Binder design against a moss COX assembly protein

The target was a mitochondrial COX assembly protein from Bryopsida. Its binding site comprised helical surfaces and a connecting loop, mixing hydrophobic and charged side chains.

Target sequence: MGIREDAAQSRMKKKVEEALRSKMKAQALKECDPLVAKFAECAKGRLFSVVWACRAQSKETNACLHRYTNDEAFEKYKKQYEEQALQKL

The starting design, a 70-residue minibinder: MKRKRRRRIELEIIITTGLAQVALAKRRGNDEGAKRAIEALENIADEYPDEDDDEIEVAIRAAKHILKSP

Co-folded model of the target and the binder:
Amino acid sequence: MGIREDAAQSRMKKKVEEALRSKMKAQALKECDPLVAKFAECAKGRLFSVVWACRAQSKETNACLHRYTNDEAFEKYKKQYEEQALQKL
Amino acid sequence: MKRKRRRRIELEIIITTGLAQVALAKRRGNDEGAKRAIEALENIADEYPDEDDDEIEVAIRAAKHILKSP
Repeated sequence: MGIREDAAQSRMKKKVEEALRSKMKAQALKECDPLVAKFAECAKGRLFSVVWACRAQSKETNACLHRYTNDEAFEKYKKQYEEQALQKL
Repeated sequence: MKRKRRRRIELEIIITTGLAQVALAKRRGNDEGAKRAIEALENIADEYPDEDDDEIEVAIRAAKHILKSP
């Protein structure tokens, strides 16, 4: 194994990836908003029983979010970001 | 496994308390109180790793739906 001199570049790339994951999550919440709204209606009526009374809605919403935020989705999202950066020169 | 179950319970308490505070404030017509409860949830989400804050972020968005409801 060799020593790599790209530690500073790797740290900067990690920060960019963290910001990109945050953007992807925000977009995923928008895509999953109908399910979030359904969960919110259930939660509004349940107060302190929301965990068990709205468990189905919570599971549906979390599954939707995971579909858009998993590692495969992130790789596709990174490719779109890289394409946009190249178009800006 | 015990560490993930404790974190799960912790997250469930945070979500339940936060949503209940927003819903109670909304029932009382206290939109300012509901906004403050949402801000508290947002601050708590900042303290959790990205993988654990997804459920808190869902709760925050759900809380915003509650605030906007009649």

Binder helix 1 lay against target F39 and the stretch from K44 to V51. Helix 3 crossed the target's helices, with salt bridges to target K25 and D33. Every structure and every effect on binding described here was computed, and none was measured. Each round edited the best design so far, called the incumbent; edited positions always belong to the binder.

Round 1. L to Q at position 19, with H to L at position 65, scored far below the start. Binder L19 had rested on target F39, while binder H65 had hydrogen-bonded to target D33 and covered V36, A37 and A40. The variant could not be placed reliably, so either loss may have mattered.

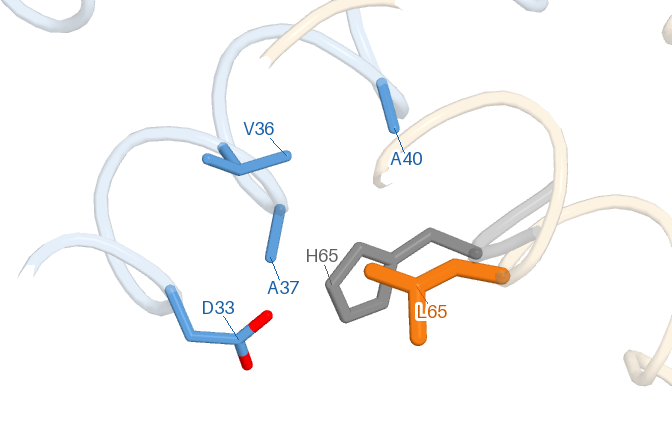
H to L at position 65, overlaid on the earlier pose near target D33, V36, A37 and A40, with the old side chain gray, the new orange and target residues blue. Only one of the repeated predictions is pictured each time, with dashes for its possible hydrogen bonds; only those that persist from model to model count as bonds in the text.

Round 2. A to T at position 23 and D to Q at position 54 scored above the start, giving a new incumbent. Threonine settled against target L47, which alanine had only grazed. Glutamine gave up a salt bridge to target K25 but stayed against L65. Closer loop contact may have helped, although three packing contacts elsewhere disappeared.

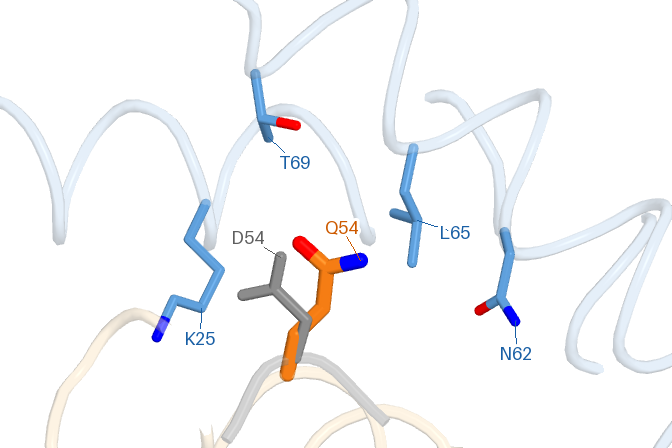
D to Q at position 54, with target K25, N62, L65 and T69.

Round 3. T to N at position 16 and D to E at position 53 were together expected to hurt. Asparagine traded packing on target F48 and V50 for contact with S49 and hydrogen bonds to the V50 and V51 backbone. Position 53 lost its salt bridge to target K25, and binder E12 lost its own to target R55, perhaps outweighing those gains.

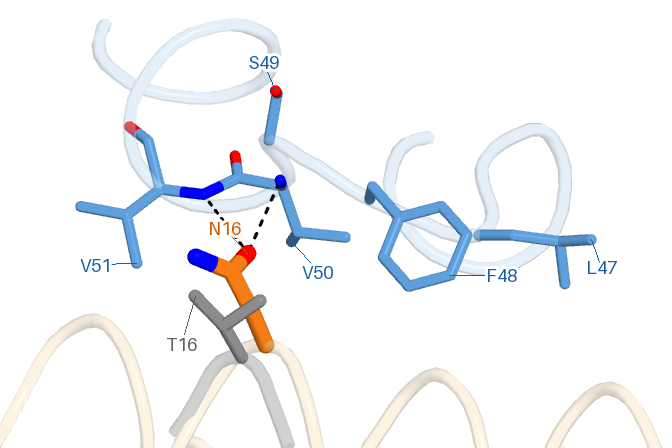
T to N at position 16, with target L47 through V51.

Round 4. With D to Q at position 53 and R to A at position 61, the design scored below the incumbent. The salt bridge to target K25 became a hydrogen bond. Alanine still touched target V36 but lacked arginine's reach to L29 and its pairing with D33. Either lost charge could have contributed.

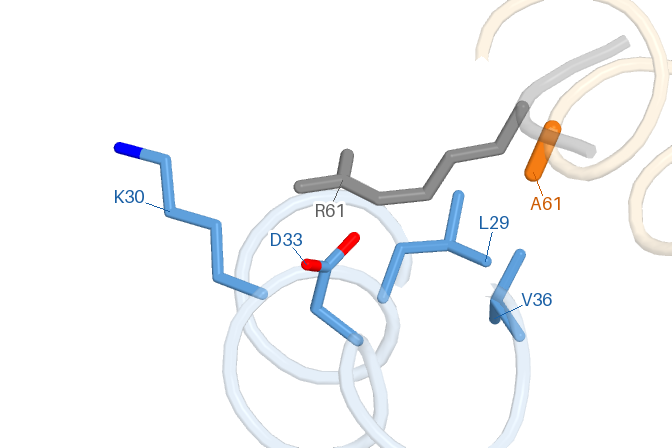
R to A at position 61, with target L29, K30, D33 and V36.

Round 5. L to I at position 19 and R to L at position 27 scored far below the incumbent. Isoleucine, which branches nearer the backbone, kept target V50 but lost F39. Leucine at 27 could not replace arginine's hydrogen bond to the target K44 backbone. Hydrophobicity without the matching shape may have been insufficient at 19.

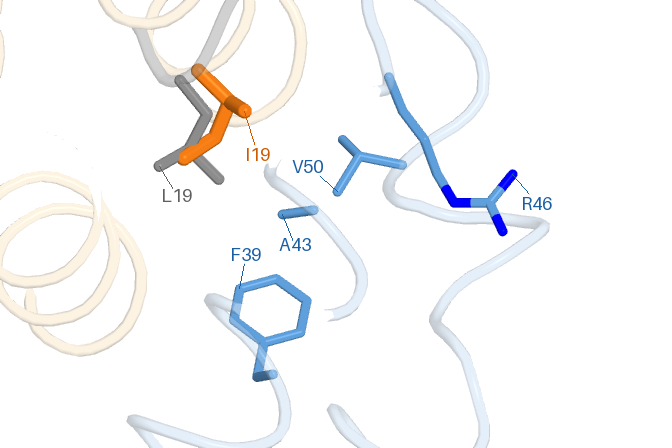
L to I at position 19, with target F39, A43, R46 and V50.

Round 6. L to Y at position 19 plus A to Q at position 62 was expected to hurt greatly. Both original side chains had leaned on target F39. Larger, more polar replacements may have crowded it, but no dependable arrangement emerged to show this.

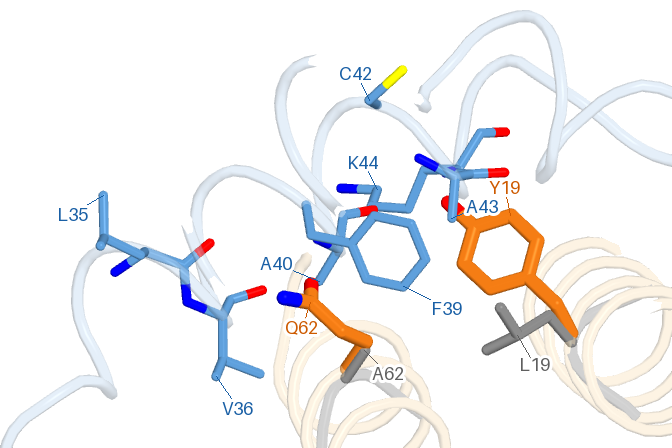
L to Y at position 19 and A to Q at position 62, overlaid on the earlier pose near target F39, A40 and A43.

Round 7. A to G at position 20 and E to N at position 57 scored above the incumbent and were carried forward. Glycine only brushed target L47, where alanine had packed, and position 57 remained marginal. Binder Q54 gained a hydrogen bond to target N62, while binder E12 lost its bridge to target R55. These contacts did not clearly explain the gain.

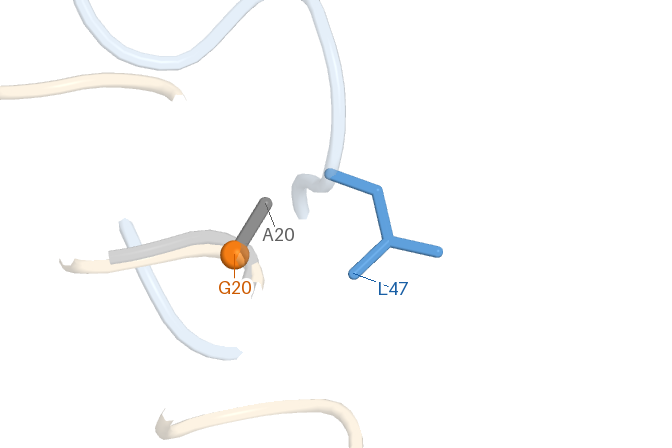
A to G at position 20, with target L47.

Round 8. E to R at position 39 and D to E at position 53 scored about level with the incumbent and were not kept. Binder position 39 made no lasting contact either way. Glutamate preserved the salt bridge to target K25, suggesting that either acid could serve when that pairing survived.

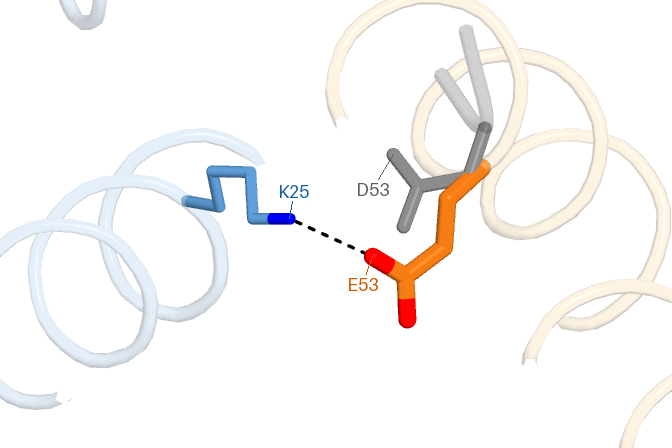
D to E at position 53, with target K25.

Round 9. The variant with E to P at position 51 and K to N at position 68 scored below the incumbent. Neither original residue had held the target, and proline only skimmed target R21 and K25. However, binder D53 lost its bridge to K25, and binder Q54 its bond to target N62. Proline may have reshaped the loop preceding them.

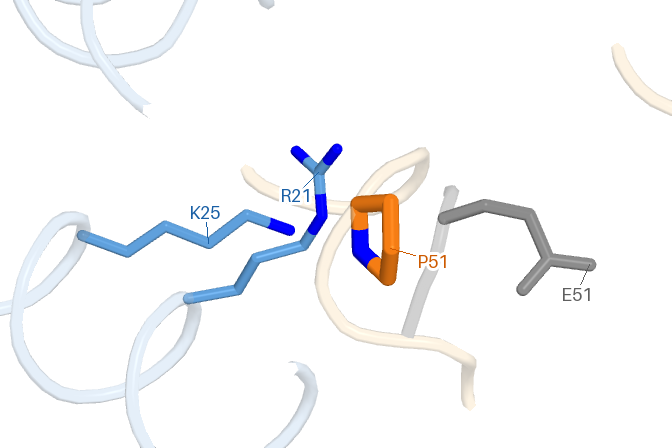
E to P at position 51, with target R21 and K25.

Round 10. E to K at position 12 and L to F at position 19 were expected to hurt. Lysine let go of target V51. Phenylalanine kept target F39 but exchanged V50 for A43, while binder T16 and T23 lost contacts with the target loop. The ring may have displaced helix 1.

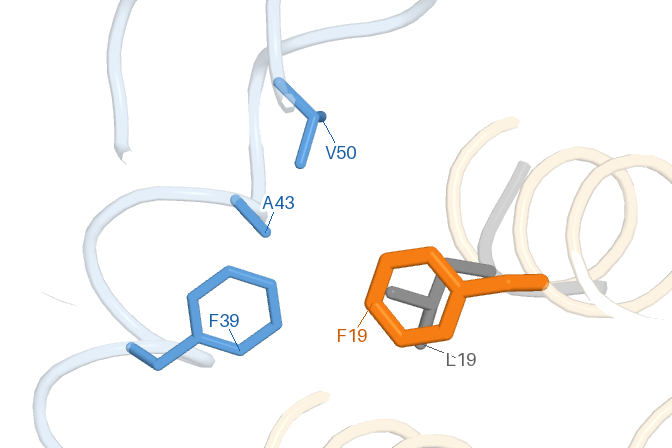
L to F at position 19, with target F39, A43 and V50.

Round 11. Pairing T to N at position 16 with R to I at position 61 scored far below the incumbent. Asparagine again bonded to the backbone of target V50 and V51. Isoleucine retained target L29 and V36 but lost K30 and the salt bridge to D33, a plausible source of the decline.

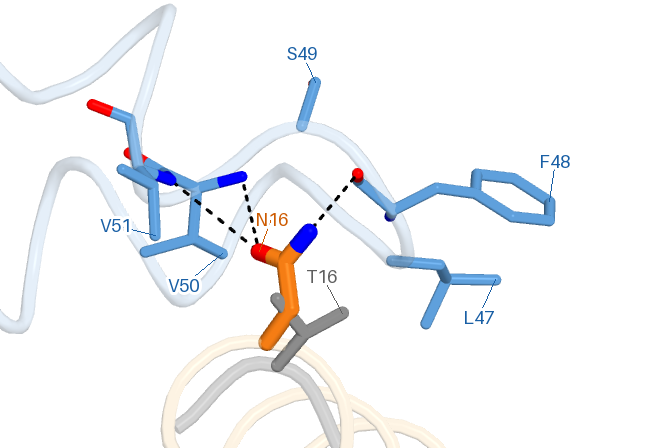
T to N at position 16, with target L47 through V51.

Round 12. L to Y at position 19 and R to Y at position 61 were expected to hurt severely. They removed the leucine seated on target F39 and V50 and the charge paired with target D33. The complex was too uncertain to say what either tyrosine did.

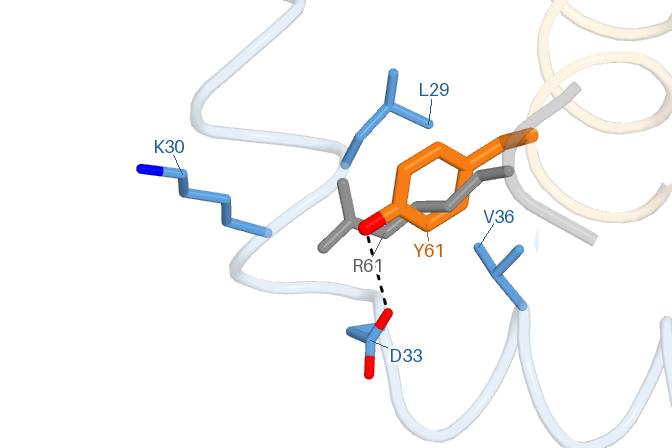
R to Y at position 61, with target L29, K30, D33 and V36.

Round 13. R to T at position 27, with A to W at position 62, scored far below the incumbent. Arginine had bonded to the target K44 backbone, and alanine had fitted against target F39 and A40. No trustworthy placement was found, possibly because tryptophan overfilled alanine's space.

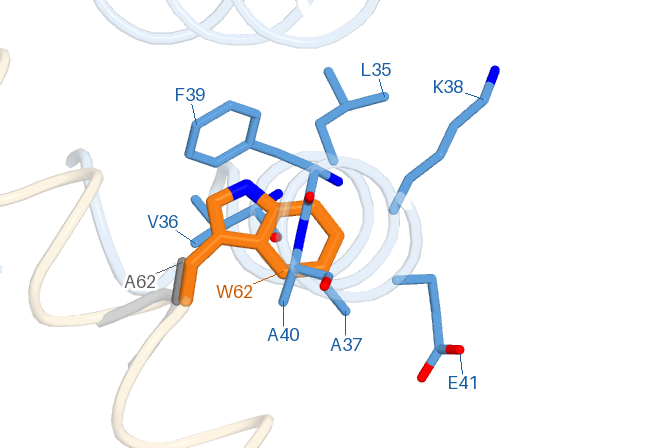
A to W at position 62, overlaid on the earlier pose near target L35 through E41.

Round 14. After L to I at position 24 and Q to E at position 54, the design scored far below the incumbent. Isoleucine nearly lost target L47. Glutamate stayed against target L65 but no longer hydrogen-bonded to N62. Such modest changes did not fully explain so large a fall.

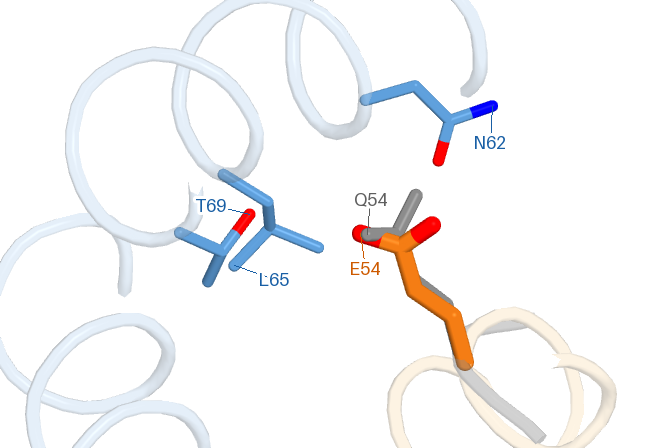
Q to E at position 54, with target N62, L65 and T69.

Round 15. T to H at position 23 and R to M at position 27 were expected to make little difference, so the incumbent stayed. Histidine kept target L47 and hydrogen-bonded to the G45 backbone, while methionine lost arginine's bond to the target K44 backbone. Gain and loss may have cancelled.

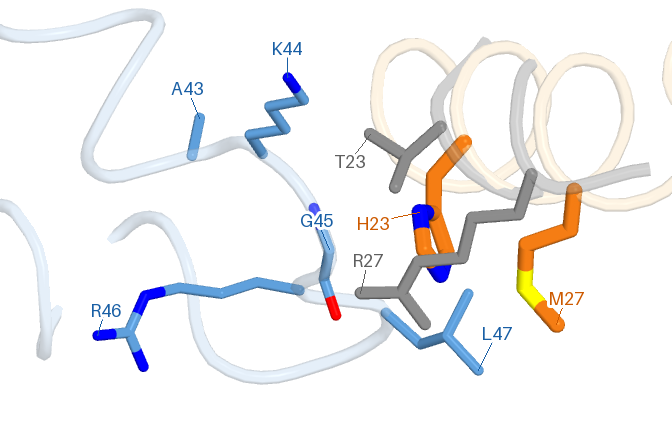
T to H at position 23 and R to M at position 27, with target A43 through L47.

Round 16. E to K at position 12 and L to F at position 24 scored below the incumbent. Lysine kept contact with target V51, but phenylalanine scarcely reached target L47, and binder Q54 lost its bond to target N62. Looser loop packing or a positive charge near target R55 could have been responsible.

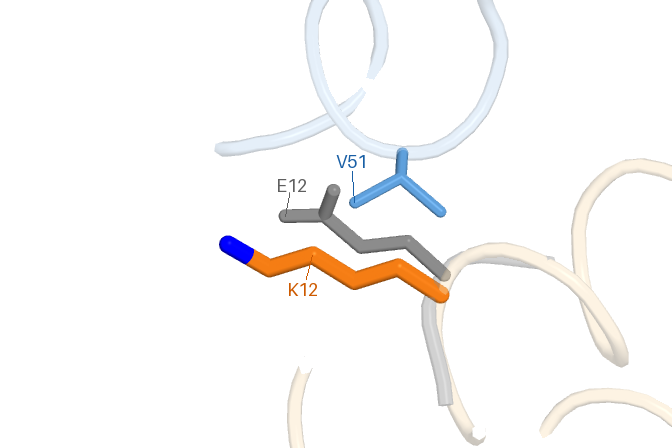
E to K at position 12, with target V51.

Round 17. Together, N to I at position 57 and H to F at position 65 were expected to hurt. Isoleucine gained packing against target L29. Phenylalanine covered the same patch as histidine but could not hydrogen-bond to target D33, and binder R27 and Q54 also lost hydrogen bonds. Added hydrophobic contact apparently did not compensate.

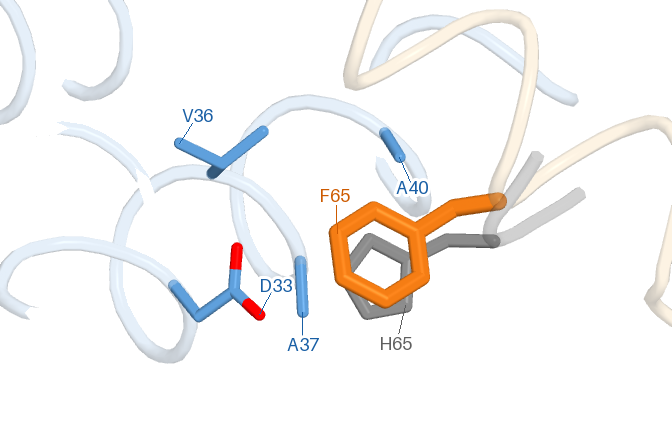
H to F at position 65, with target D33, V36, A37 and A40.

Round 18. T to N at position 16 and T to N at position 23 scored above the incumbent and were both kept. Binder N16 bonded to the backbone of target V50 and V51. Position 23, which had simply rested on target K44 and L47, now bonded to the backbone of A43, G45 and R46. Asparagine's amide both donates and accepts hydrogen bonds, which suits exposed backbone. The losses in rounds 3 and 11 may therefore have come from the partner edits, though binder N16 was never tested alone.

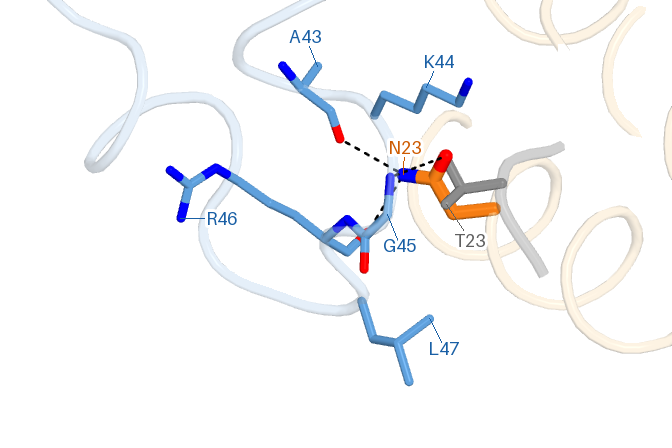
T to N at position 23, with target A43 through L47.

Round 19. E to W at position 12 and N to W at position 16 scored far below the incumbent. The rings met target V51, W52 and F48, and binder W16 bonded to the target L47 backbone. The salt bridge to target R55 and the backbone bonds to V50 and V51 vanished, suggesting that bulk was a poor substitute for them.

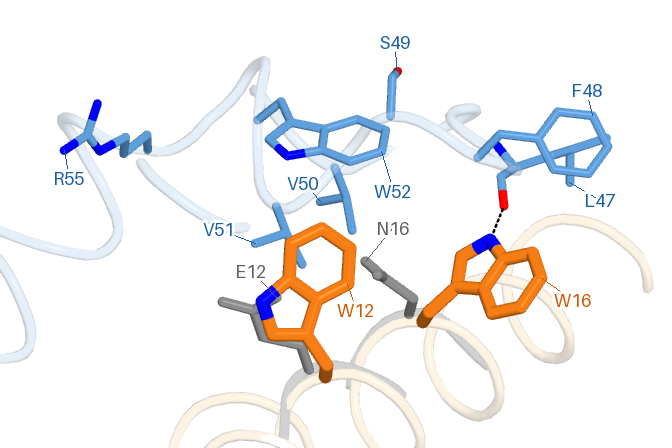
E to W at position 12 and N to W at position 16, with target L47 through W52 and R55.

The best design came from round 18 and scored far above the start, with a confidently predicted interface. Its new residues were N16, G20, N23, Q54 and N57.

Final sequence: MKRKRRRRIELEIIINTGLGQVNLAKRRGNDEGAKRAIEALENIADEYPDEDDQEINVAIRAAKHILKSP

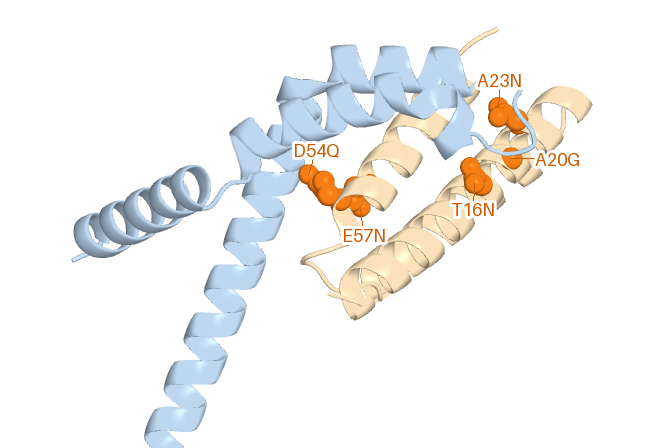
The final complex, with the target pale blue, the binder pale orange and side chains that differ from the start as orange spheres.

Because edits came in pairs, preferences at single positions remained inferences. The predictions favored a closely fitted hydrophobic center on target F39, formed by binder L19, V58 and the small A62. Along the target loop and the adjoining helix, they favored short amides at binder positions 16 and 23 that hydrogen-bonded to backbone. Around that center, they favored binder R61 and H65 facing target D33, an acid at 53 facing target K25, a neutral amide at 54 beside target L65, and glutamate at 12 near target R55.

The predictions argued against replacing binder L19 or L24, enlarging binder A62, placing tryptophans at 12 and 16, or exchanging the polar partners of target D33 for hydrophobic side chains.